# Design review: a three-helix minibinder against the manganese transport regulator

The target is the manganese transport regulator from Deinococcus, in a sequence that may cover only one domain of it.

Target sequence: MRHQDLTPSTQDYLKHLLDLGEQVTPGRLAQHLQVKPPSVTGKLRHLQQQGLIQHTPYHTITLTETGRTLAQNIQRHHQLLTLYLHQVLGYSIEDAKREAETLEHHISEKLEDRLYALLGQPTEDLTGHPIQQRSSTP

Starting binder sequence: MSDSDSSSTMLRLIRKLLEMAREKLRRKGGEDDDEAVRDLRLAERIAARVSDDGGPDRRTLVRVIVILIEILVDLSS

Folding the sequences together gives this model.
Amino acid sequence: MRHQDLTPSTQDYLKHLLDLGEQVTPGRLAQHLQVKPPSVTGKLRHLQQQGLIQHTPYHTITLTETGRTLAQNIQRHHQLLTLYLHQVLGYSIEDAKREAETLEHHISEKLEDRLYALLGQPTEDLTGHPIQQRSSTP
Amino acid sequence: MSDSDSSSTMLRLIRKLLEMAREKLRRKGGEDDDEAVRDLRLAERIAARVSDDGGPDRRTLVRVIVILIEILVDLSS
């Protein structure tokens, strides 16, 4: 399954679940995404049906191996696009993040590899976090 | 208001990418990148229509941006 087979909304959920890490509840996710709890509940059912998360009502949400791999790849797209927009195109950090949120869903692994090389094989993003390593496509 | 700001920002990015792509092609000075030239001309035509009073489709703007980034990255290789 490639990230391109998923809707942008689904990809955003996976990335944010990865960012939040452990002990993620539907309420915490709704708060983080600034959406109403019923919207999260419906999306979580969909994600679980696709084999991307494991979630039982009233329990925490965990990414499956497939979900984690896709989330890691999407996060890497975000990080490299943000660096490119800021360092090469001169966007502010805030604007670079905003544009990257849209673009990350539409770039290929080939483009990502070229961005990585162009940027000098960066080790950290603009906030000092390590650049997510690319995982093998499941 | 938010949609207008988003479209304006994307249009600004497209213009910046177009300017950079034209500059890199001029510096190469050859026809060795016929595919890049064709893709650039296509992106320019799409961008021109986005600037018309038709109202830009956000998906079209995103596609143009990705194509232009691909061109620029290829030209930088």

Nobody has measured binding for any of these designs; every structure and every effect described here was computed by a structure prediction model.

## Helix 1 and helix 3 against Thr102, Leu89 and Tyr84

The first candidate combined four substitutions in the starting design, which served as the first parent (the best design so far). Three were on binder helix 1: M10L, K16L and L17A. The fourth, R58P, was on helix 3. In the parent, Met10 lay against the target's Thr102, and Arg58 hydrogen-bonded to that same threonine. Lys16 and Leu17 both rested on the target's Leu89, and the Lys16 side chain also hydrogen-bonded to the Leu89 backbone. When M10L, K16L, L17A and R58P were introduced together, the complex with the target was predicted to be much weaker, so the parent stayed. The model could not place the new side chains reliably. Proline tends to disrupt helices and alanine gives up most of leucine's bulk, so either may have contributed, but the group cannot be pulled apart.

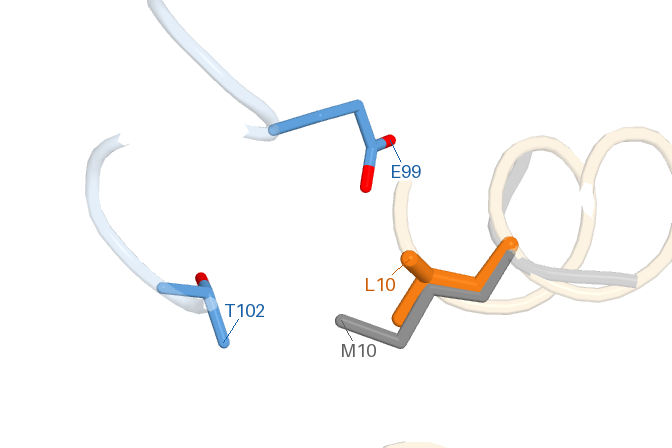
M10L on the binder, laid onto the earlier design's pose, beside the target's Glu99 and Thr102; the old side chain is gray, the new one orange and the target residues blue. Only one of the repeated predictions is pictured each time, with dashes for its possible hydrogen bonds; the text counts only contacts that most of the models share.

The next candidate carried M20L alone. Met20 sat further along helix 1, where it also touched the target's Leu89. Flag on M20L: possible no-op for affinity, according to the prediction. The parent was kept. Leu20 made only slight contact with Leu89. Both side chains are nonpolar and similar in size, which probably explains why so little changed.

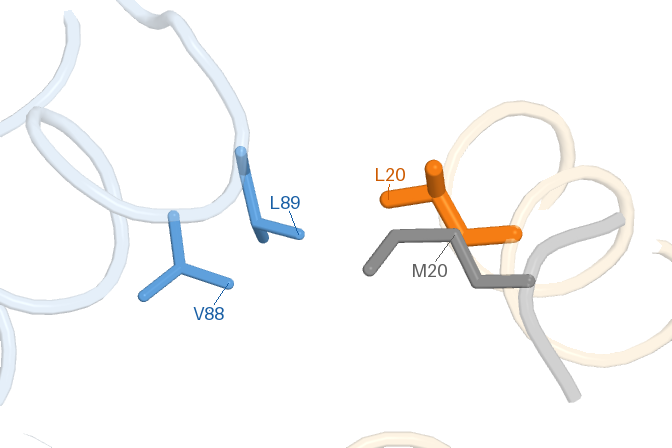
M20L on the binder, with the target's Val88 and Leu89.

I69V moved the work to helix 3. Ile69 was in contact with two target residues, Tyr84 and Leu111. In the I69V variant, the predicted bond with the target was weaker than in the parent, which therefore carried on unchanged. No dependable position emerged for Val69. Valine is slightly smaller than isoleucine, so it may have filled the space beside Tyr84 and Leu111 less well.

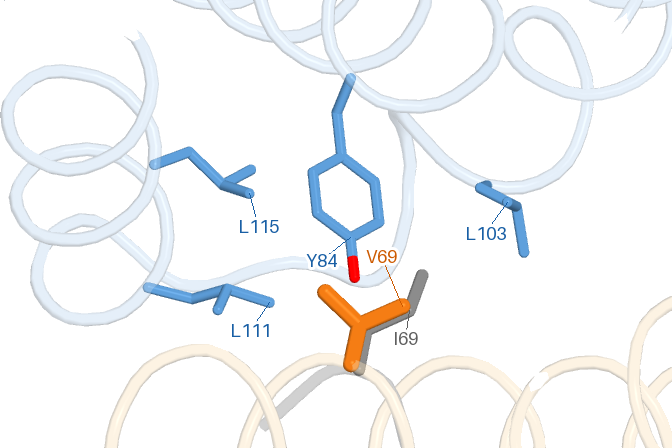
I69V on the binder, laid onto the earlier design's pose, with the target's Tyr84, Leu103, Leu111 and Leu115.

K16L was then tried by itself. As before, Lys16 lay along the target's Leu89 and its side chain hydrogen-bonded to the Leu89 backbone. Introducing K16L was expected to leave binding to the target intact, and the parent was not replaced. Leu16 cannot form that hydrogen bond, but it stayed against Leu89. Nonpolar contact between the two leucines may have made up for the lost bond.

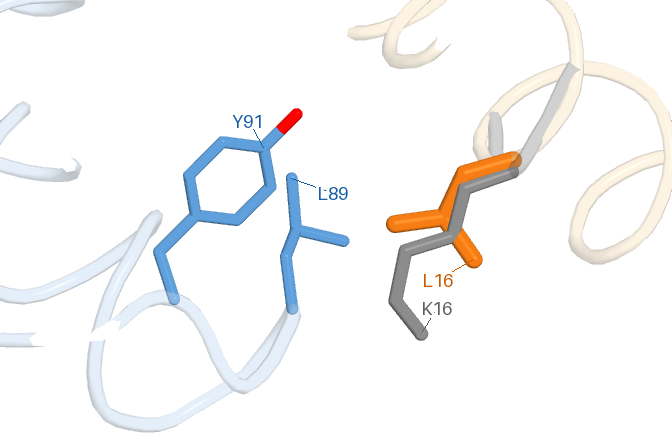
K16L on the binder, with the target's Leu89 and Tyr91.

## The Leu103 and Leu111 surface

Four substitutions came together in the next candidate: L17F on helix 1, and I65R, I69A and E70F on helix 3. In the parent, Leu17 touched the target's Leu89 and Ile65 touched its Leu103. Ile69 met Tyr84 and Leu111, and Glu70 also lay against Leu111. When L17F, I65R, I69A and E70F were introduced, the complex with the target was predicted to be far weaker, and the parent stood. None of the four new residues could be placed with any certainty. The set put a charge at position 65 and removed bulk at position 69, both plausible problems on a nonpolar surface, though neither can be blamed on its own.

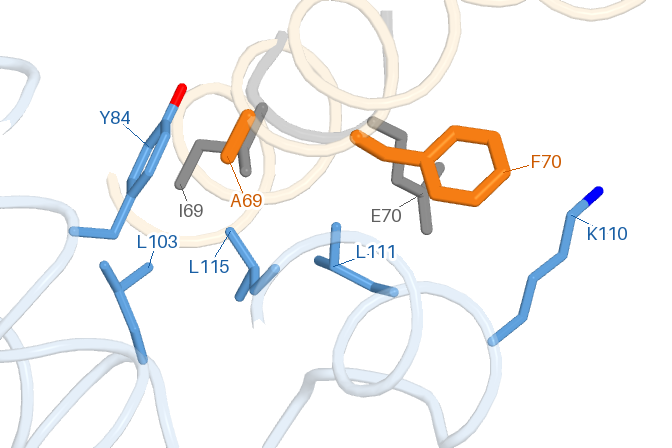
E70F and I69A on the binder, with the target's Tyr84, Leu103, Lys110, Leu111 and Leu115.

I65W tested position 65 alone, where Ile65 rested on the target's Leu103. Flag on I65W: possible affinity loss, as predicted by the model. The parent remained in place. Trp65 had no reliable placement. Tryptophan is much larger than isoleucine, and the likeliest reason is that the space near Leu103 did not suit the extra bulk.

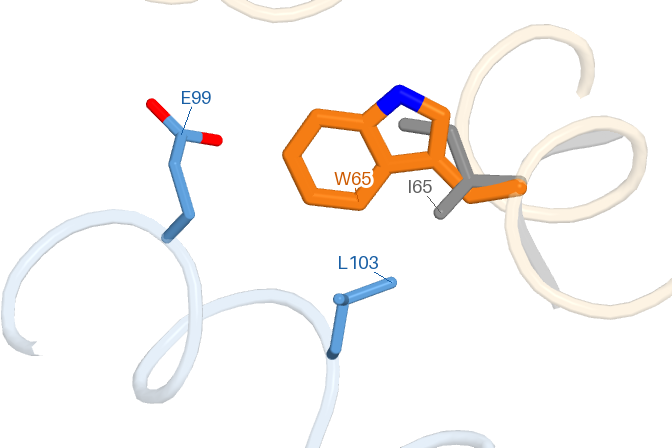
I65W on the binder, with the target's Glu99 and Leu103.

Another group of four followed: L13A and M20F on helix 1, with L72I and D74Y on helix 3. Leu13 touched the target's Leu85 and Tyr91, and its backbone hydrogen-bonded to Tyr91. Met20 was in contact with Leu89, Leu72 only grazed Tyr84, and Asp74 formed a salt bridge with the target's Arg114. In the variant with L13A, M20F, L72I and D74Y, the predicted bond with the target was much weaker than in the parent, which was retained. The modelled positions of all four were unreliable. Tyrosine cannot replace aspartate's negative charge opposite Arg114, and alanine is far smaller than leucine, but the loss cannot be divided among the four.

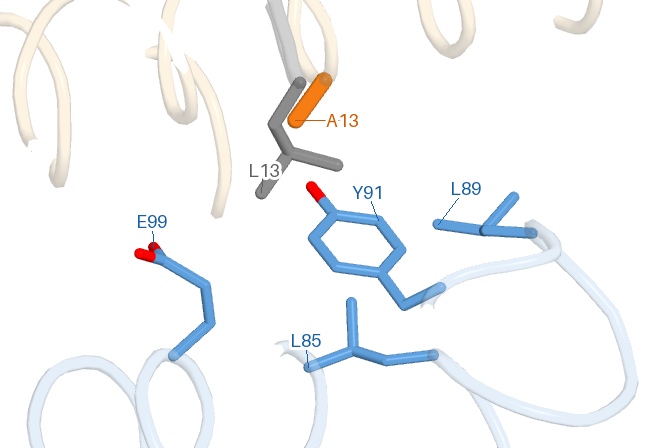
L13A on the binder, with the target's Leu85, Leu89, Tyr91 and Glu99.

I69Y returned to the isoleucine that touched the target's Tyr84 and Leu111. Introducing I69Y was expected to lower binding to the target sharply, so the parent did not change. Tyr69 could not be positioned with any assurance. A large ring with a polar hydroxyl was probably a poor match for a place that had held a compact, nonpolar side chain.

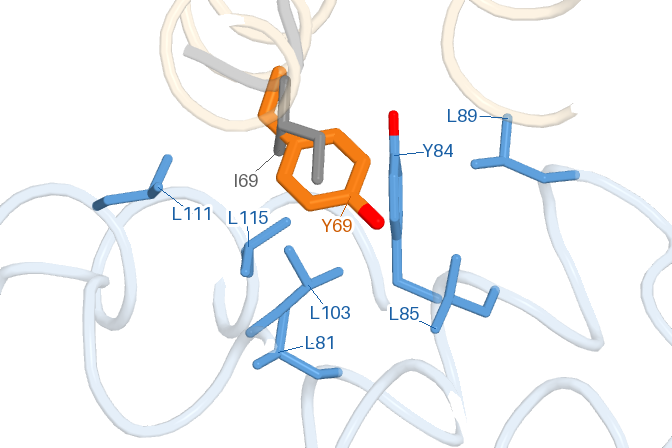
I69Y on the binder, with the target's Leu81, Tyr84, Leu85, Leu89, Leu103, Leu111 and Leu115.

I69R put arginine at the same position, again in place of the contacts with Tyr84 and Leu111. When I69R was introduced, the complex with the target was predicted to be much weaker, and the parent carried over. The model offered no trustworthy location for Arg69. The likely reason is its positive charge, which is poorly suited to a neighborhood rich in leucine.

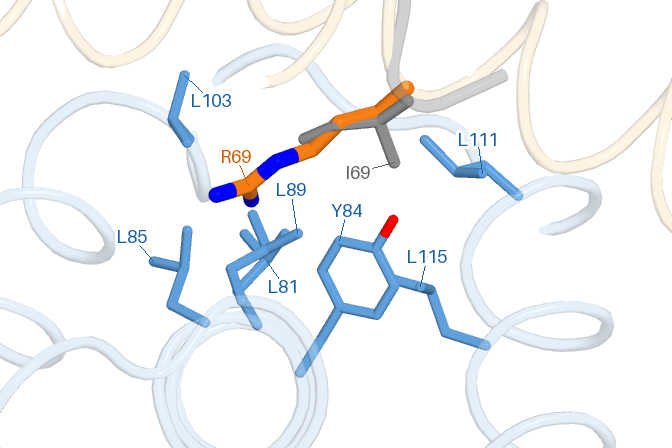
I69R on the binder, laid onto the earlier design's pose, with the target's Leu81, Tyr84, Leu85, Leu89, Leu103, Leu111 and Leu115.

## From Glu99 to Arg114

The next candidate joined T9A, M10K and L13I on helix 1 with V73Y on helix 3. In the parent, Thr9 made slight contact with the target's Tyr91 and Glu99, and Met10 lay against Thr102. Leu13 touched Leu85 and Tyr91, with its backbone hydrogen-bonded to Tyr91, while Val73 touched Leu111 and Arg114. Flag on T9A, M10K, L13I and V73Y: possible affinity gain, by prediction. This candidate became the new parent.

Ala9 now rested on Glu99, and Lys10 formed a salt bridge with Glu99 and a hydrogen bond to Thr102. Ile13 kept its earlier contacts and added Glu99. Tyr73 reached Arg114, Ala117 and Leu118. Elsewhere, Leu17 gained Tyr84, Val66 gained Leu111, and Met20 moved from Leu89 to Val88, while Arg58 lost its hydrogen bond to Thr102 and Ile65 its contact with Leu103. Pairing lysine's positive charge with Glu99 is an attractive explanation, but the four substitutions were never tested separately.

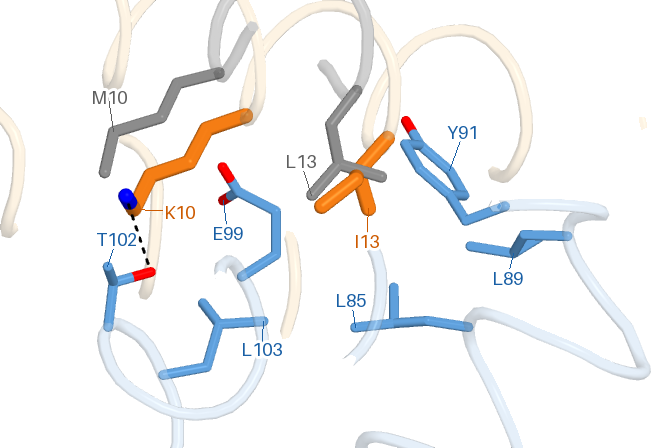
L13I and M10K on the binder, with the target's Leu85, Leu89, Tyr91, Glu99, Thr102 and Leu103.

L17S was made in this new parent, where Leu17 touched both Tyr84 and Leu89 of the target. In the L17S variant, the predicted bond with the target was much weaker than in the parent, so the substitution was not carried forward. Ser17 had no dependable placement. Serine is small and polar, and it probably could not replace leucine's nonpolar contact with those two residues.

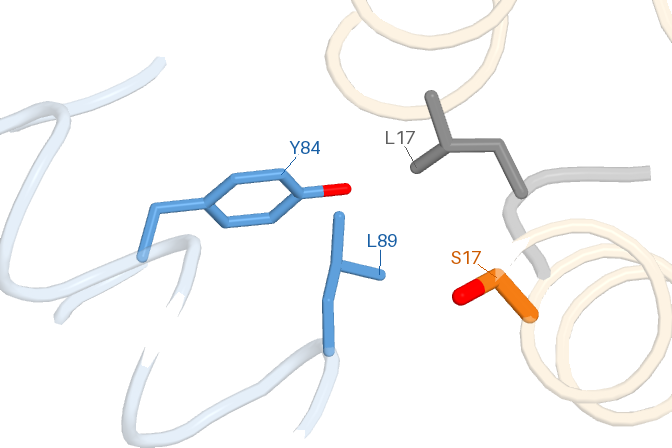
L17S on the binder, with the target's Tyr84 and Leu89.

A47Y was on helix 2, where Ala47 had no lasting contact with the target. Introducing A47Y was predicted to leave binding to the target intact, and the parent was kept. Tyr47 made no lasting contact either, which fits the lack of effect. Small shifts appeared elsewhere: Lys10 gained contact with the target's Leu103, and Met1 lost its contact with Arg98.

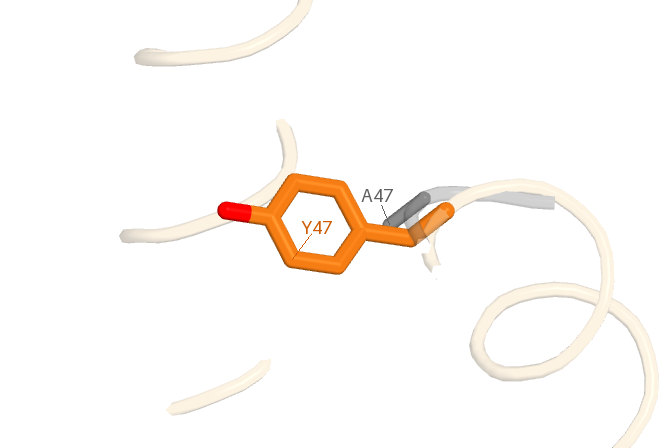
A47Y on the binder, with no target residue close enough to be drawn.

Next came L17A on helix 1 with V66Q, Y73W and S76T on helix 3. Leu17 touched the target's Tyr84 and Leu89, and Val66 touched Leu111. Tyr73 met Arg114, Ala117 and Leu118, and Ser76 just reached Leu118. When L17A, V66Q, Y73W and S76T were introduced, the complex with the target was predicted to be much weaker, leaving the parent as it was. None of the new side chains settled into a reliable position. Losing leucine's bulk at position 17 may have mattered, as it may have with L17S, but the other three changes remain possible causes.

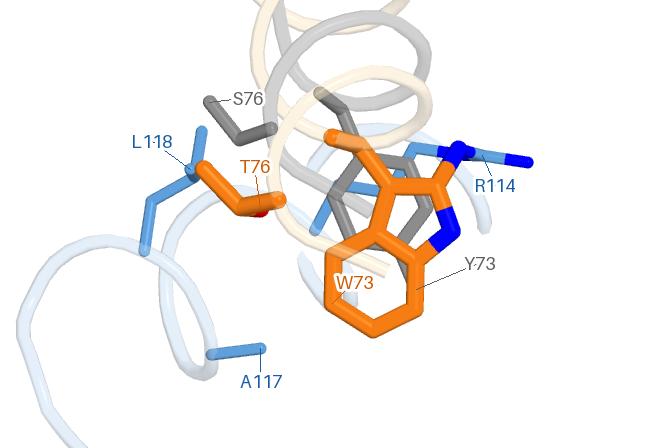
Y73W and S76T on the binder, with the target's Arg114, Ala117 and Leu118.

## Leu111, Leu89 and His106

V66T changed the helix 3 valine that lay against the target's Leu111. Flag on V66T: possible affinity gain, in the model's prediction. V66T was carried into the new parent. Thr66 itself had only a slight touch on Leu111. Around it, Arg58 gained contact with His106, and Leu61 and Ile65 both gained Leu103, while Lys10 lost its hydrogen bond to Thr102 and Tyr73 lost Leu118. With contacts both gained and lost, the reason for the improvement is unclear.

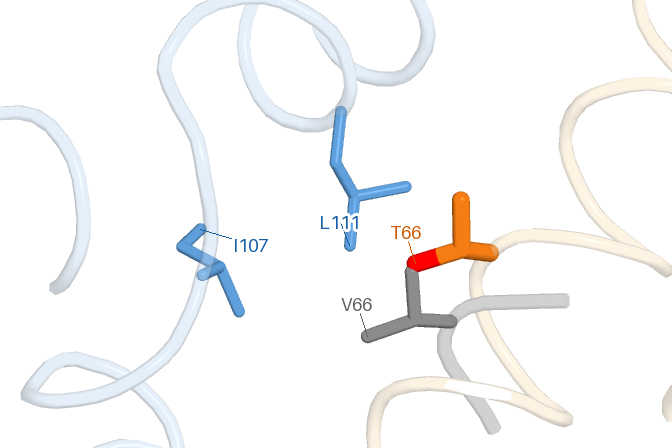
V66T on the binder, with the target's Ile107 and Leu111.

K16H revisited the lysine whose side chain hydrogen-bonded to the Leu89 backbone and lay against Leu89. In the K16H variant, the predicted bond with the target was far weaker than in the parent, which was left unchanged. His16 only skimmed Leu89 and Tyr91, and Leu61 and Ile65 both lost Leu103. Histidine is shorter than lysine and more polar than leucine, so it may have satisfied neither kind of contact with Leu89.

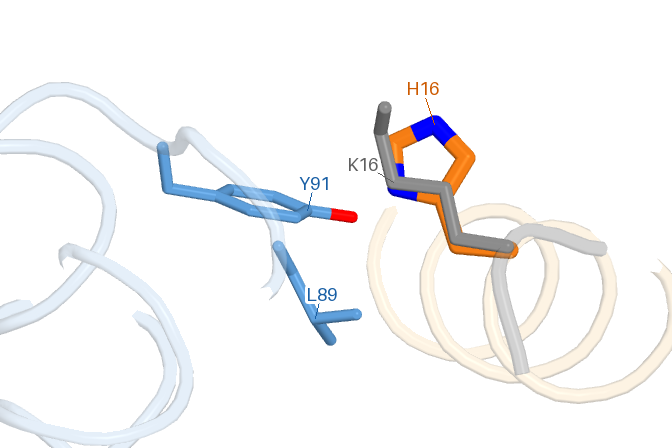
K16H on the binder, with the target's Leu89 and Tyr91.

M20L was tried again, now in a parent where Met20 touched the target's Val88 instead of Leu89. Introducing M20L was expected to leave binding to the target intact, and methionine was kept. Leu20 had faint contact with Tyr84, Val88 and Leu89, while Ala9 lost Glu99. As before, exchanging one nonpolar side chain for another of similar size probably changed little.

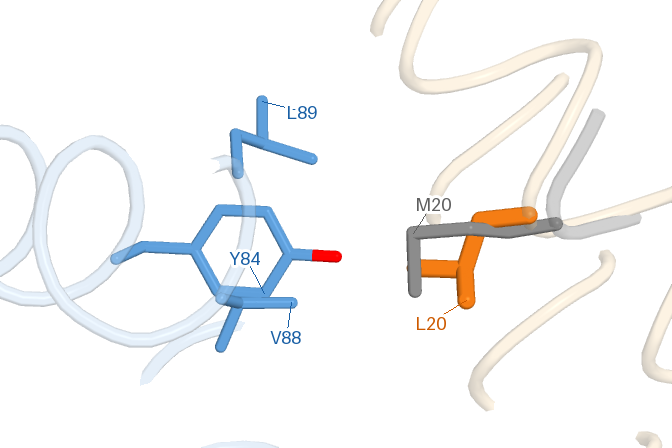
M20L on the binder, with the target's Tyr84, Val88 and Leu89.

R58M was made on helix 3, where Arg58 now hydrogen-bonded to the target's His106 as well as resting on it. When R58M was introduced, the complex with the target was predicted to be tighter, and this candidate became the parent. Met58 gave up the hydrogen bond but kept its contact with His106, while Ile65 lost Leu103. A flexible, uncharged side chain may suit His106 better than arginine.

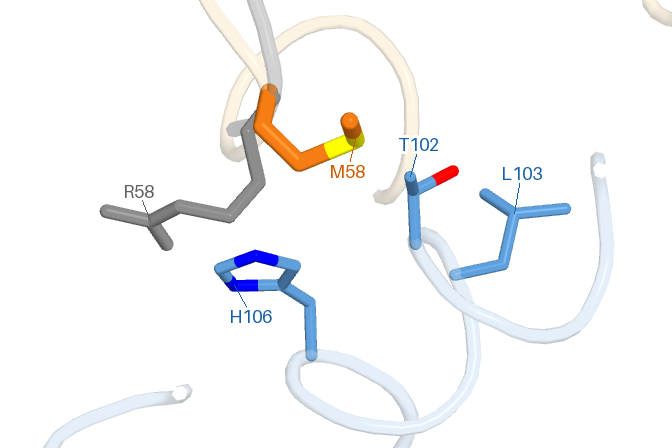
R58M on the binder, with the target's Thr102, Leu103 and His106.

## The resulting design

The best design overall was this R58M candidate, which also carried T9A, M10K, L13I, V66T and V73Y. It was predicted to bind far better than the starting design.

Best binder sequence: MSDSDSSSAKLRIIRKLLEMAREKLRRKGGEDDDEAVRDLRLAERIAARVSDDGGPDMRTLVRVITILIEILYDLSS

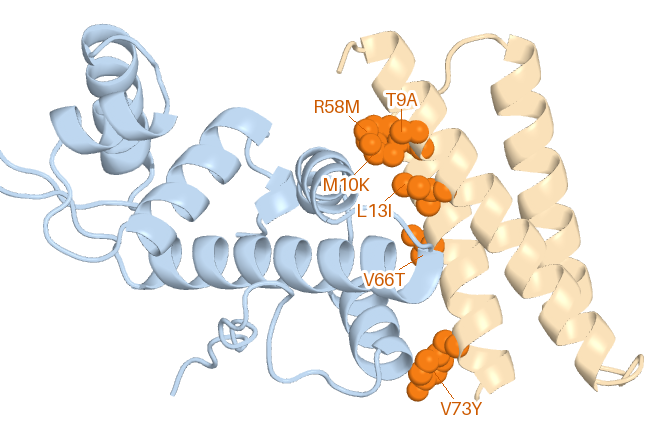
The whole final complex, with the target in pale blue, the binder in pale orange, and the side chains that differ from the start as orange spheres.

## What this target wants from a binder

The predictions favored a nonpolar core on two binder helices. Position 69 was the most demanding: isoleucine met the target's Tyr84 and Leu111, and valine, tyrosine and arginine were each predicted to weaken binding on their own. Position 17 wanted leucine against Tyr84 and Leu89. Serine alone failed there, and alanine and phenylalanine appeared only in groups that failed. Position 65 did not favor tryptophan. Position 20 accepted methionine or leucine.

At position 16, a side chain that stays against Leu89 was favored. Lysine did so, as did leucine in the starting design, whereas histidine was costly. At position 58, methionine against His106 was preferred to arginine, and proline is a risk, though it was tested only in a group.

Charge appeared useful at the edges. Lys10 faced Glu99, and in the best design Glu70 formed salt bridges with Lys110 and Arg114. Keeping both is sensible, although neither position was tested alone. Isoleucine at 13 and tyrosine at 73 also arrived as part of a successful group, so their separate value is unknown. Threonine at 66 was favored by itself, for reasons the contacts do not show.

The clearest things to avoid were charge or a large ring at position 69, a small polar residue at 17, and histidine at 16.